# Nanobody mutants against a GNAT acetyltransferase toxin

The target is the GNAT acetyltransferase toxin component from Bifidobacteriaceae.

Target sequence: MNEFLPPRRLEENDDIAGFESGLPVVDDWLHNRGLRAQRNGTAVVYASWEKNGPLAGFYTLGAYSVSRDEISGGWMRRNAPKRVPVILLGMLGVDIRYQRSGIGKHLLRDAILRASSAASVIGAKALIVEPAGGSDPFYRKYGFQEIPGTGYLYVKLER

Starting nanobody, numbered sequentially: QVQLAESGGGLVQAGGSLRLSCAASGRTSDLSYMGWFRQAPGKERDFVAGIRLYDGKTYYADSVKGRFTITRDNYKNTLYLQMDSLKPEDTAVYYCKGRKFLGLTLQPDAVWGQGTLVTVSS

Backbone model:
Amino acid sequence: MNEFLPPRRLEENDDIAGFESGLPVVDDWLHNRGLRAQRNGTAVVYASWEKNGPLAGFYTLGAYSVSRDEISGGWMRRNAPKRVPVILLGMLGVDIRYQRSGIGKHLLRDAILRASSAASVIGAKALIVEPAGGSDPFYRKYGFQEIPGTGYLYVKLER
Amino acid sequence: QVQLAESGGGLVQAGGSLRLSCAASGRTSDLSYMGWFRQAPGKERDFVAGIRLYDGKTYYADSVKGRFTITRDNYKNTLYLQMDSLKPEDTAVYYCKGRKFLGLTLQPDAVWGQGTLVTVSS
Repeated sequence: MNEFLPPRRLEENDDIAGFESGLPVVDDWLHNRGLRAQRNGTAVVYASWEKNGPLAGFYTLGAYSVSRDEISGGWMRRNAPKRVPVILLGMLGVDIRYQRSGIGKHLLRDAILRASSAASVIGAKALIVEPAGGSDPFYRKYGFQEIPGTGYLYVKLER
Repeated sequence: QVQLAESGGGLVQAGGSLRLSCAASGRTSDLSYMGWFRQAPGKERDFVAGIRLYDGKTYYADSVKGRFTITRDNYKNTLYLQMDSLKPEDTAVYYCKGRKFLGLTLQPDAVWGQGTLVTVSS
């Protein structure tokens, strides 16, 4: 039974070299861009380790907005300004060694809680994600819904 | 670093068909979604159809479902819009759009083509 530590901000000296989610866009971003994005203030990387083990998974959060003209209908478009303020779940990756071990849910619950906390301080209509690699069923299982026409999913943020 | 070029617009009578093409060049591997939008004179640009590139899932505005078909040739990096049963209200400038995977972008960037005019006469 794997035990995973609470997600925390990625640090410059963390050992991430062995991480492989199986999705090249996710793996390349973590290895080559993640710390730079964090230093530049454009995203925050939250990572979880197996207790006494390697990096097991991560997600990113950032500020974003969706253009209203991209949305073909639904709640996200209703009474929206031209740019709809949102919090972006940029990526969520789980190392292949730990897939189906519950860490994905662990990361997603943490992401939603942090996004809800941020939304209580600044304006954000939803937490959104663009699923990668066939991960739509995972997000839908945890309450995410399609933003019509966009290929994005969202969940409402509670205060 | 992505460039999009539309072609295939023209004049067609109601009930006719046209096929639009959008050639993508440059760093096209960063794209996760491509789509078609249109703008009629005096109106806002509206969504027409889109395709998610990793699995090919398609999206259509209600007004074009059953008449328009979006496809992509991954080898040629070309997006197509087959437009059948055209109506005068389909008259617009049609724009191709490319969008990077949202997790990669540091800016809300979409790439747009210059547009191609479709005129449907009654």

All structures and binding outcomes here are computed, not measured.

## 1. p.Lys57Asp/p.Leu104Ile

The binder's CDR2 Lys57 forms a salt bridge with target Glu146, near Arg140, while CDR3 Leu104 rests against target Val25 and Trp29. Predicted affinity is much lower, so the starting nanobody remains the current lead. Asp57 trades the bridge for likely repulsion from target Asp136, and Ile104 keeps only Val25.

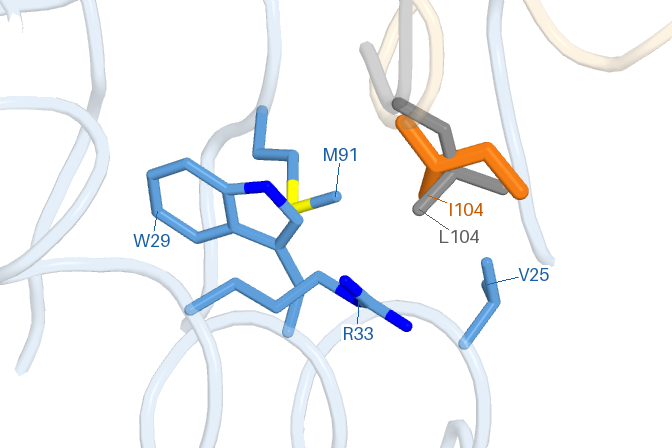
Binder p.Leu104Ile beside target Val25, Trp29, Arg33 and Met91, with the old side chain gray, the new one orange and the target blue. Each close-up shows one of several predicted models, with close polar atoms joined by dashes; the discussion ignores those that don't recur across predictions.

## 2. p.Leu104Ser/p.Ala110Ser

Both mutations fall in CDR3, where Leu104 contacts target Val25 and Trp29 and Ala110 has no stable partner. This mutant has higher predicted affinity and becomes the current lead. Ser104 only grazes the target and Ser110 stays free, but framework Phe47 gains a backbone hydrogen bond to target Asp69. Subtle repositioning may explain the gain.

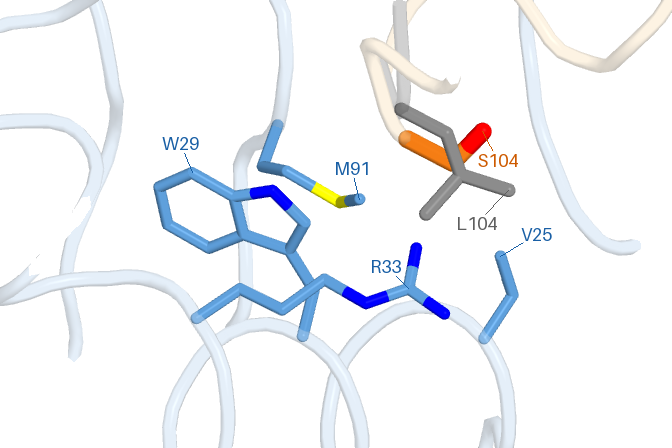
Binder p.Leu104Ser near target Val25, Trp29, Arg33 and Met91.

## 3. p.Lys57His/p.Thr105Ile

Binder Lys57 pairs with target Glu146, and CDR3 Thr105 makes no lasting contact. Predicted affinity is lower. Neither new residue engages the target, and Phe47 loses its backbone bond. Mostly uncharged histidine is probably a poor substitute for lysine opposite a carboxylate.

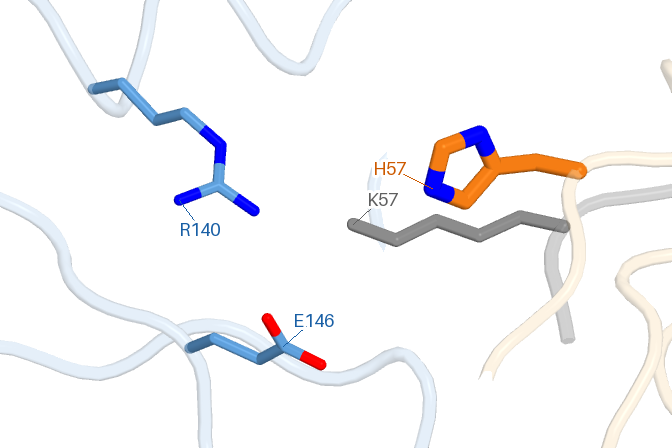
Binder p.Lys57His with target Arg140 and Glu146.

## 4. p.Tyr33Phe/p.Phe101Leu

CDR1 Tyr33 hydrogen-bonds to the target's Gly149 backbone and touches Thr150. CDR3 Phe101 lies against target Val25, Met91, Glu130 and Ala132. Together the mutations lower predicted affinity. Phe33 still packs but lacks the bonding hydroxyl, and the smaller Leu101 misses Met91. Either loss could matter.

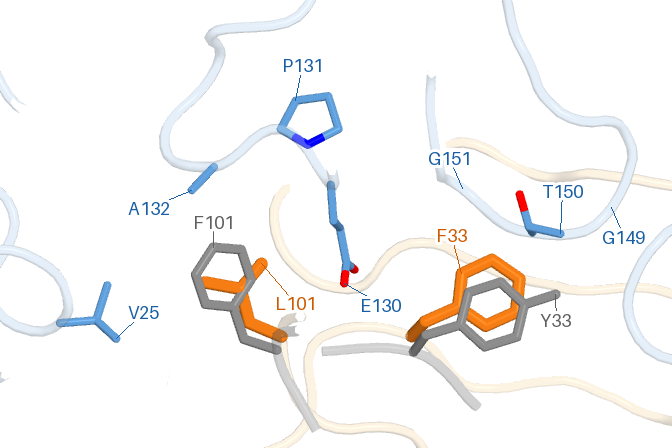
Binder p.Tyr33Phe/p.Phe101Leu amid target Val25, Glu130, Ala132, Gly149 and Thr150.

## 5. p.Tyr33Leu/p.Phe101Arg

The same binder rings are replaced, Tyr33 at the target's Gly149 loop and Phe101 on the Val25 patch. The result is far lower predicted affinity. Leu33 scarcely reaches the loop. Arg101 bonds to the target backbone at Glu130 and Pro131 but leaves Val25 and Met91, suggesting that these polar bonds cannot replace the lost packing.

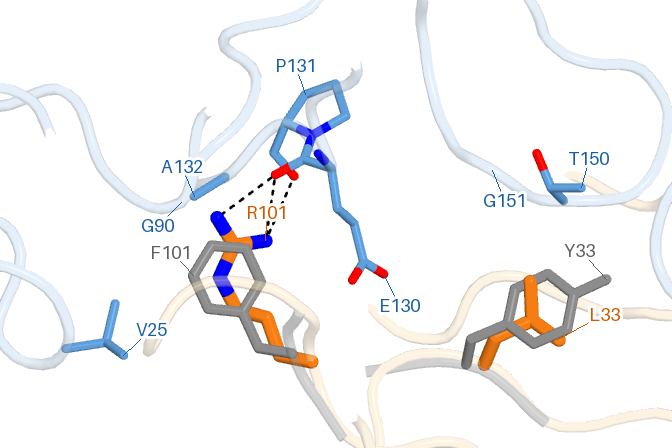
Binder p.Tyr33Leu/p.Phe101Arg near target Val25, Glu130, Pro131 and Thr150.

## 6. p.Ser32Asp/p.Lys100Asn

CDR1 Ser32 hydrogen-bonds to target Glu130, which CDR3 Lys100 merely brushes. Predicted affinity is much lower. Asn100 remains marginal, while Asp32 puts a negative charge beside Glu130. Repulsion is a likely cause, perhaps worsened by removing the lysine's positive charge.

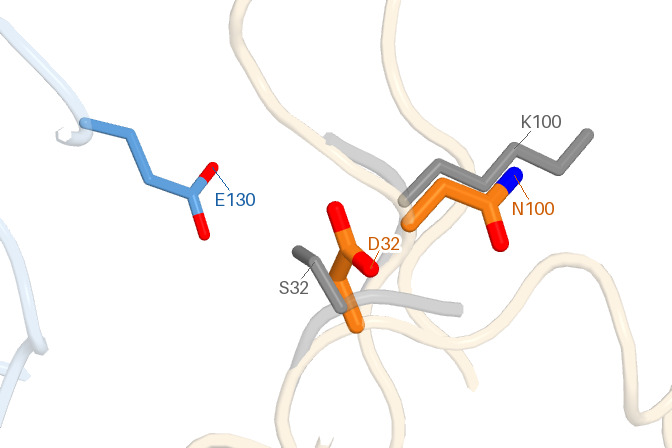
Binder p.Ser32Asp/p.Lys100Asn beside target Glu130.

## 7. p.Ser32Met/p.Arg99Gln

Binder Ser32 bonds to target Glu130. CDR3 Arg99 forms a salt bridge with that glutamate and hydrogen-bonds to Tyr152 and the Thr150 backbone. Predicted affinity is far lower, and the complex cannot be modelled reliably. New contacts are therefore uncertain, though depriving Glu130 of these partners is a plausible cause.

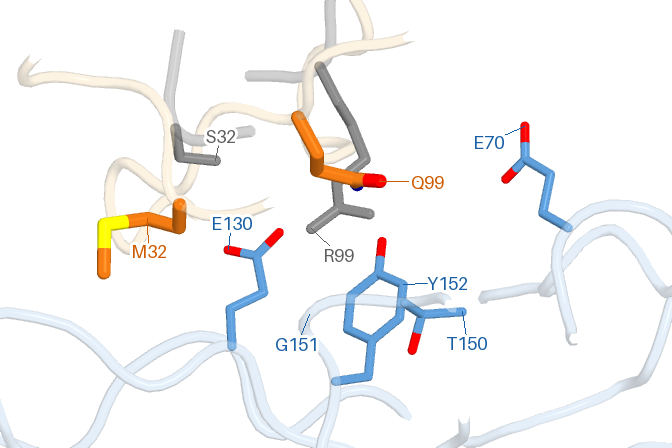
Binder p.Ser32Met/p.Arg99Gln with target Glu130, Thr150 and Tyr152.

## 8. p.Arg52Asn/p.Ser104Asp

CDR2 Arg52 pairs with target Asp136, and Ser104 sits loosely by the target's Trp29 helix. The mutant comes out much lower in predicted affinity. Asp104 gains a salt bridge to target Arg33 and a backbone bond to Trp29, but Asn52 disengages and Lys57 loses target Glu146. The CDR2 losses may outweigh the gains.

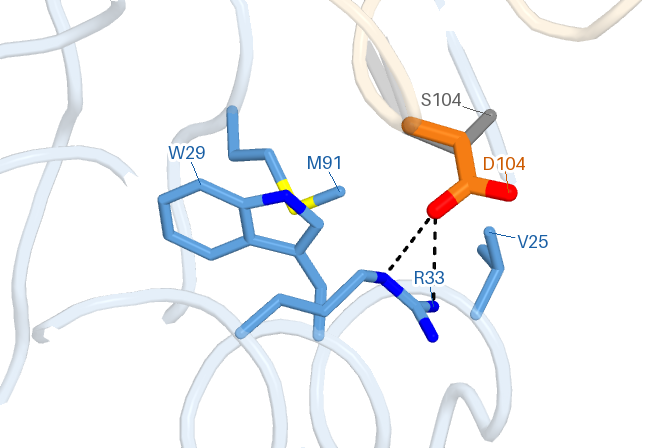
Binder p.Ser104Asp near target Val25, Trp29, Arg33 and Met91.

## 9. p.Phe101Asn/p.Thr105Ala

Binder Phe101 covers target Val25, Met91, Glu130 and Ala132, whereas Thr105 has no regular partner. Predicted affinity is lower. Asn101 only skims target Glu130, and Ala105 skims Thr42. Binder Leu106 now reaches target Trp29 and Met91, apparently without making up for the missing ring.

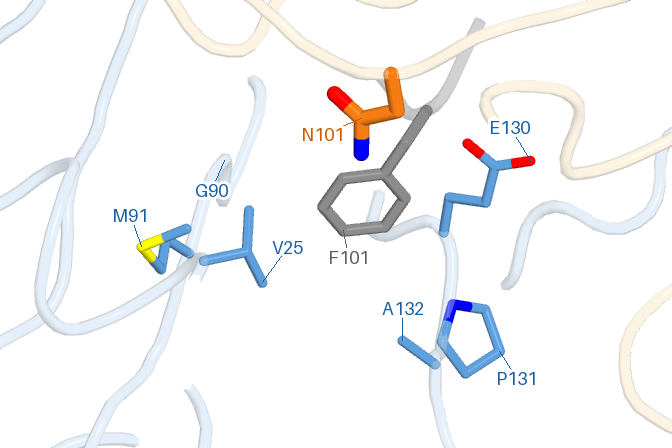
Binder p.Phe101Asn with target Val25, Met91, Glu130 and Ala132.

## 10. p.Leu106Gly/p.Asp109Glu

In the current lead's CDR3, Leu106 has no consistent contact, and Asp109 hydrogen-bonds to target Tyr64. Predicted affinity is higher, making this mutant the current lead. Gly106 lightly approaches the target and Glu109 lets go. Binder Leu102 shifts from target Tyr64 and Leu88 toward Val25 and Trp29. Glycine's flexibility may help the loop settle, although neither mutation is tested alone.

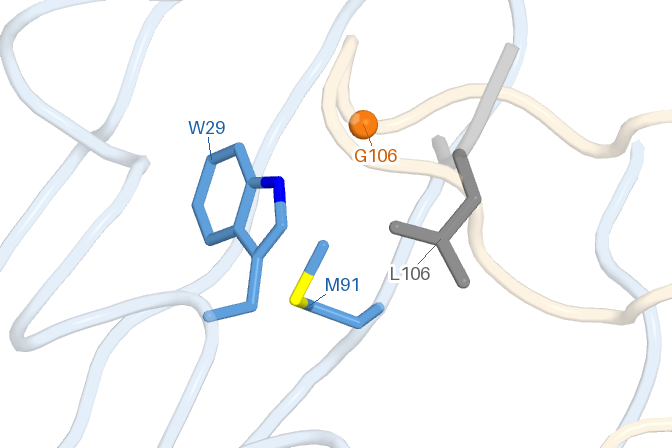
Binder p.Leu106Gly near target Trp29 and Met91, with the old binder overlaid on the new pose.

## 11. p.Tyr33Thr/p.Phe101Asn

Binder Tyr33 now spans target Gly149 to Gly151, and Phe101 contacts Val25, Val26, Glu130 and Ala132. With both replaced, predicted affinity is far lower. Asn101 retains only target Glu130, which Thr33 hardly touches. These short polar side chains probably cannot cover the surfaces the rings did.

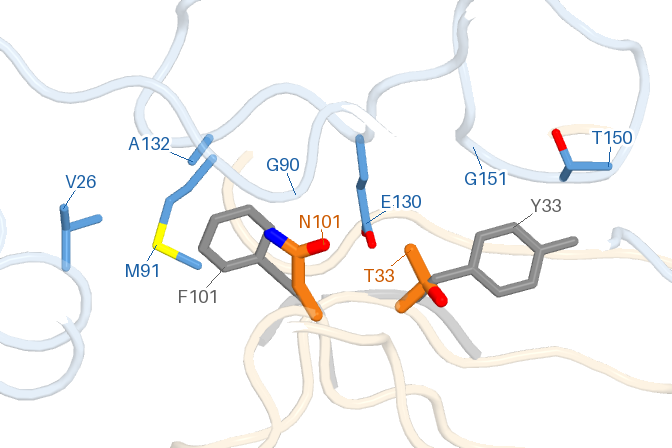
Binder p.Tyr33Thr/p.Phe101Asn near target Val26, Glu130, Ala132 and Thr150.

## 12. p.Tyr59Asn/p.Gln107Trp

CDR2 Tyr59 lies on target Gly149 and Gly151. CDR3 Gln107 bonds to the target backbone at Thr42 and Ala63 and leans on Tyr64 and Leu88. This pair gives much lower predicted affinity. Asn59 leaves the glycines, and Trp107 packs without glutamine's hydrogen bonds, so both sites may suffer.

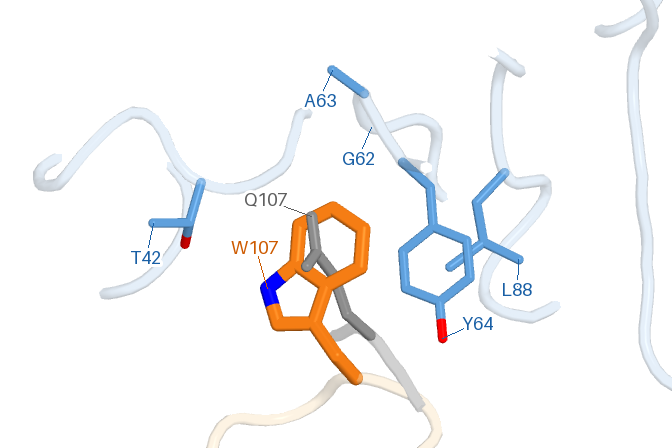
Binder p.Gln107Trp among target Thr42, Ala63, Tyr64 and Leu88.

## 13. p.Arg52Leu/p.Lys57Asp

Binder Arg52 and Lys57 pair with target Asp136 and Glu146, respectively, both near Arg140. Predicted affinity is lower. Both salt bridges vanish, and Asp57 finds no partner. Leu52 packs against target Glu130 and Gly151, which may cushion the loss.

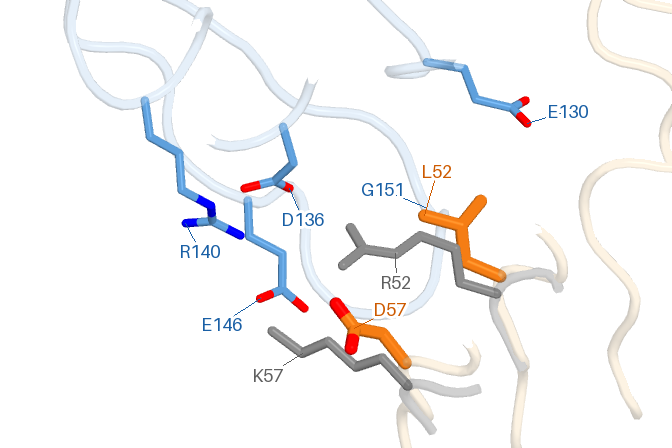
Binder p.Arg52Leu/p.Lys57Asp with target Glu130, Asp136, Arg140, Glu146 and Gly151.

## 14. p.Lys97Asn/p.Thr105Gln

CDR3 Lys97 forms a salt bridge with target Glu70, and Thr105 now holds target Thr42 through packing and a backbone bond. Predicted affinity ends up far lower. Asn97 disengages, Gln105 moves to target Ala43, and framework Arg45 loses target Asp69. Weaker pairing with this acidic helix probably contributes.

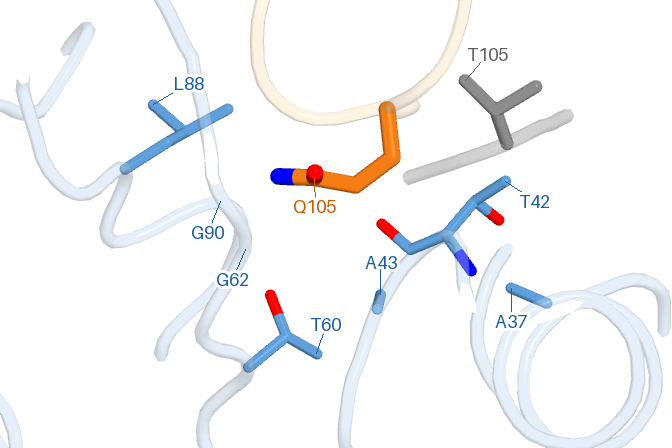
Binder p.Thr105Gln near target Thr42 and Ala43.

## 15. p.Arg52Ile/p.Arg99Lys

Binder Arg52 pairs with target Asp136, while Arg99 engages Glu130, Thr150 and Tyr152. The predicted affinity is much lower. Lys99 preserves those contacts, but Ile52 loses its bridge, and binder Arg45 and Phe47 lose their bonds to target Asp69. Position 52 is the more obvious suspect, though lysine may also fit less well.

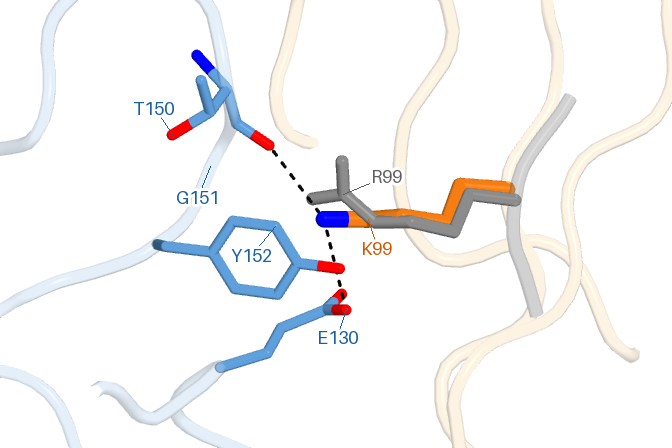
Binder p.Arg99Lys with target Glu130, Thr150, Gly151 and Tyr152.

## The final design and what the target favors

Mutant 10 is best overall, carrying p.Leu104Ser/p.Leu106Gly/p.Asp109Glu/p.Ala110Ser. Its predicted affinity is far higher than the starting nanobody's, and its interface is modelled confidently.

Final sequence: QVQLAESGGGLVQAGGSLRLSCAASGRTSDLSYMGWFRQAPGKERDFVAGIRLYDGKTYYADSVKGRFTITRDNYKNTLYLQMDSLKPEDTAVYYCKGRKFLGSTGQPESVWGQGTLVTVSS

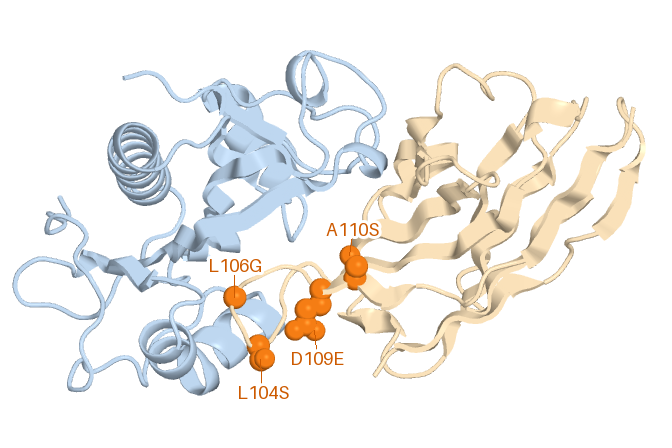
The final complex, with the target pale blue, the binder pale orange and mutated side chains as orange spheres.

Because mutations come in pairs, individual roles are inferred. The predictions favor positive binder residues facing the target's carboxylates: Arg52 at Asp136, Lys57 at Glu146, Lys97 at Glu70 and Arg99 at Glu130, which also accepts Ser32's hydrogen bond.

They also favor aromatic rings, with binder Tyr33 and Tyr59 on the target's Gly149 loop and Phe101 by Val25 and Ala132. Further along CDR3, small residues at 104 and 106 appear to suit a loop that brings Leu102 onto target Trp29 and lets Gln107 bond to the target backbone.

The changes to avoid, on these predictions, are acids at binder positions 32 and 57, neutralizing the salt bridges, and stripping the aromatic rings.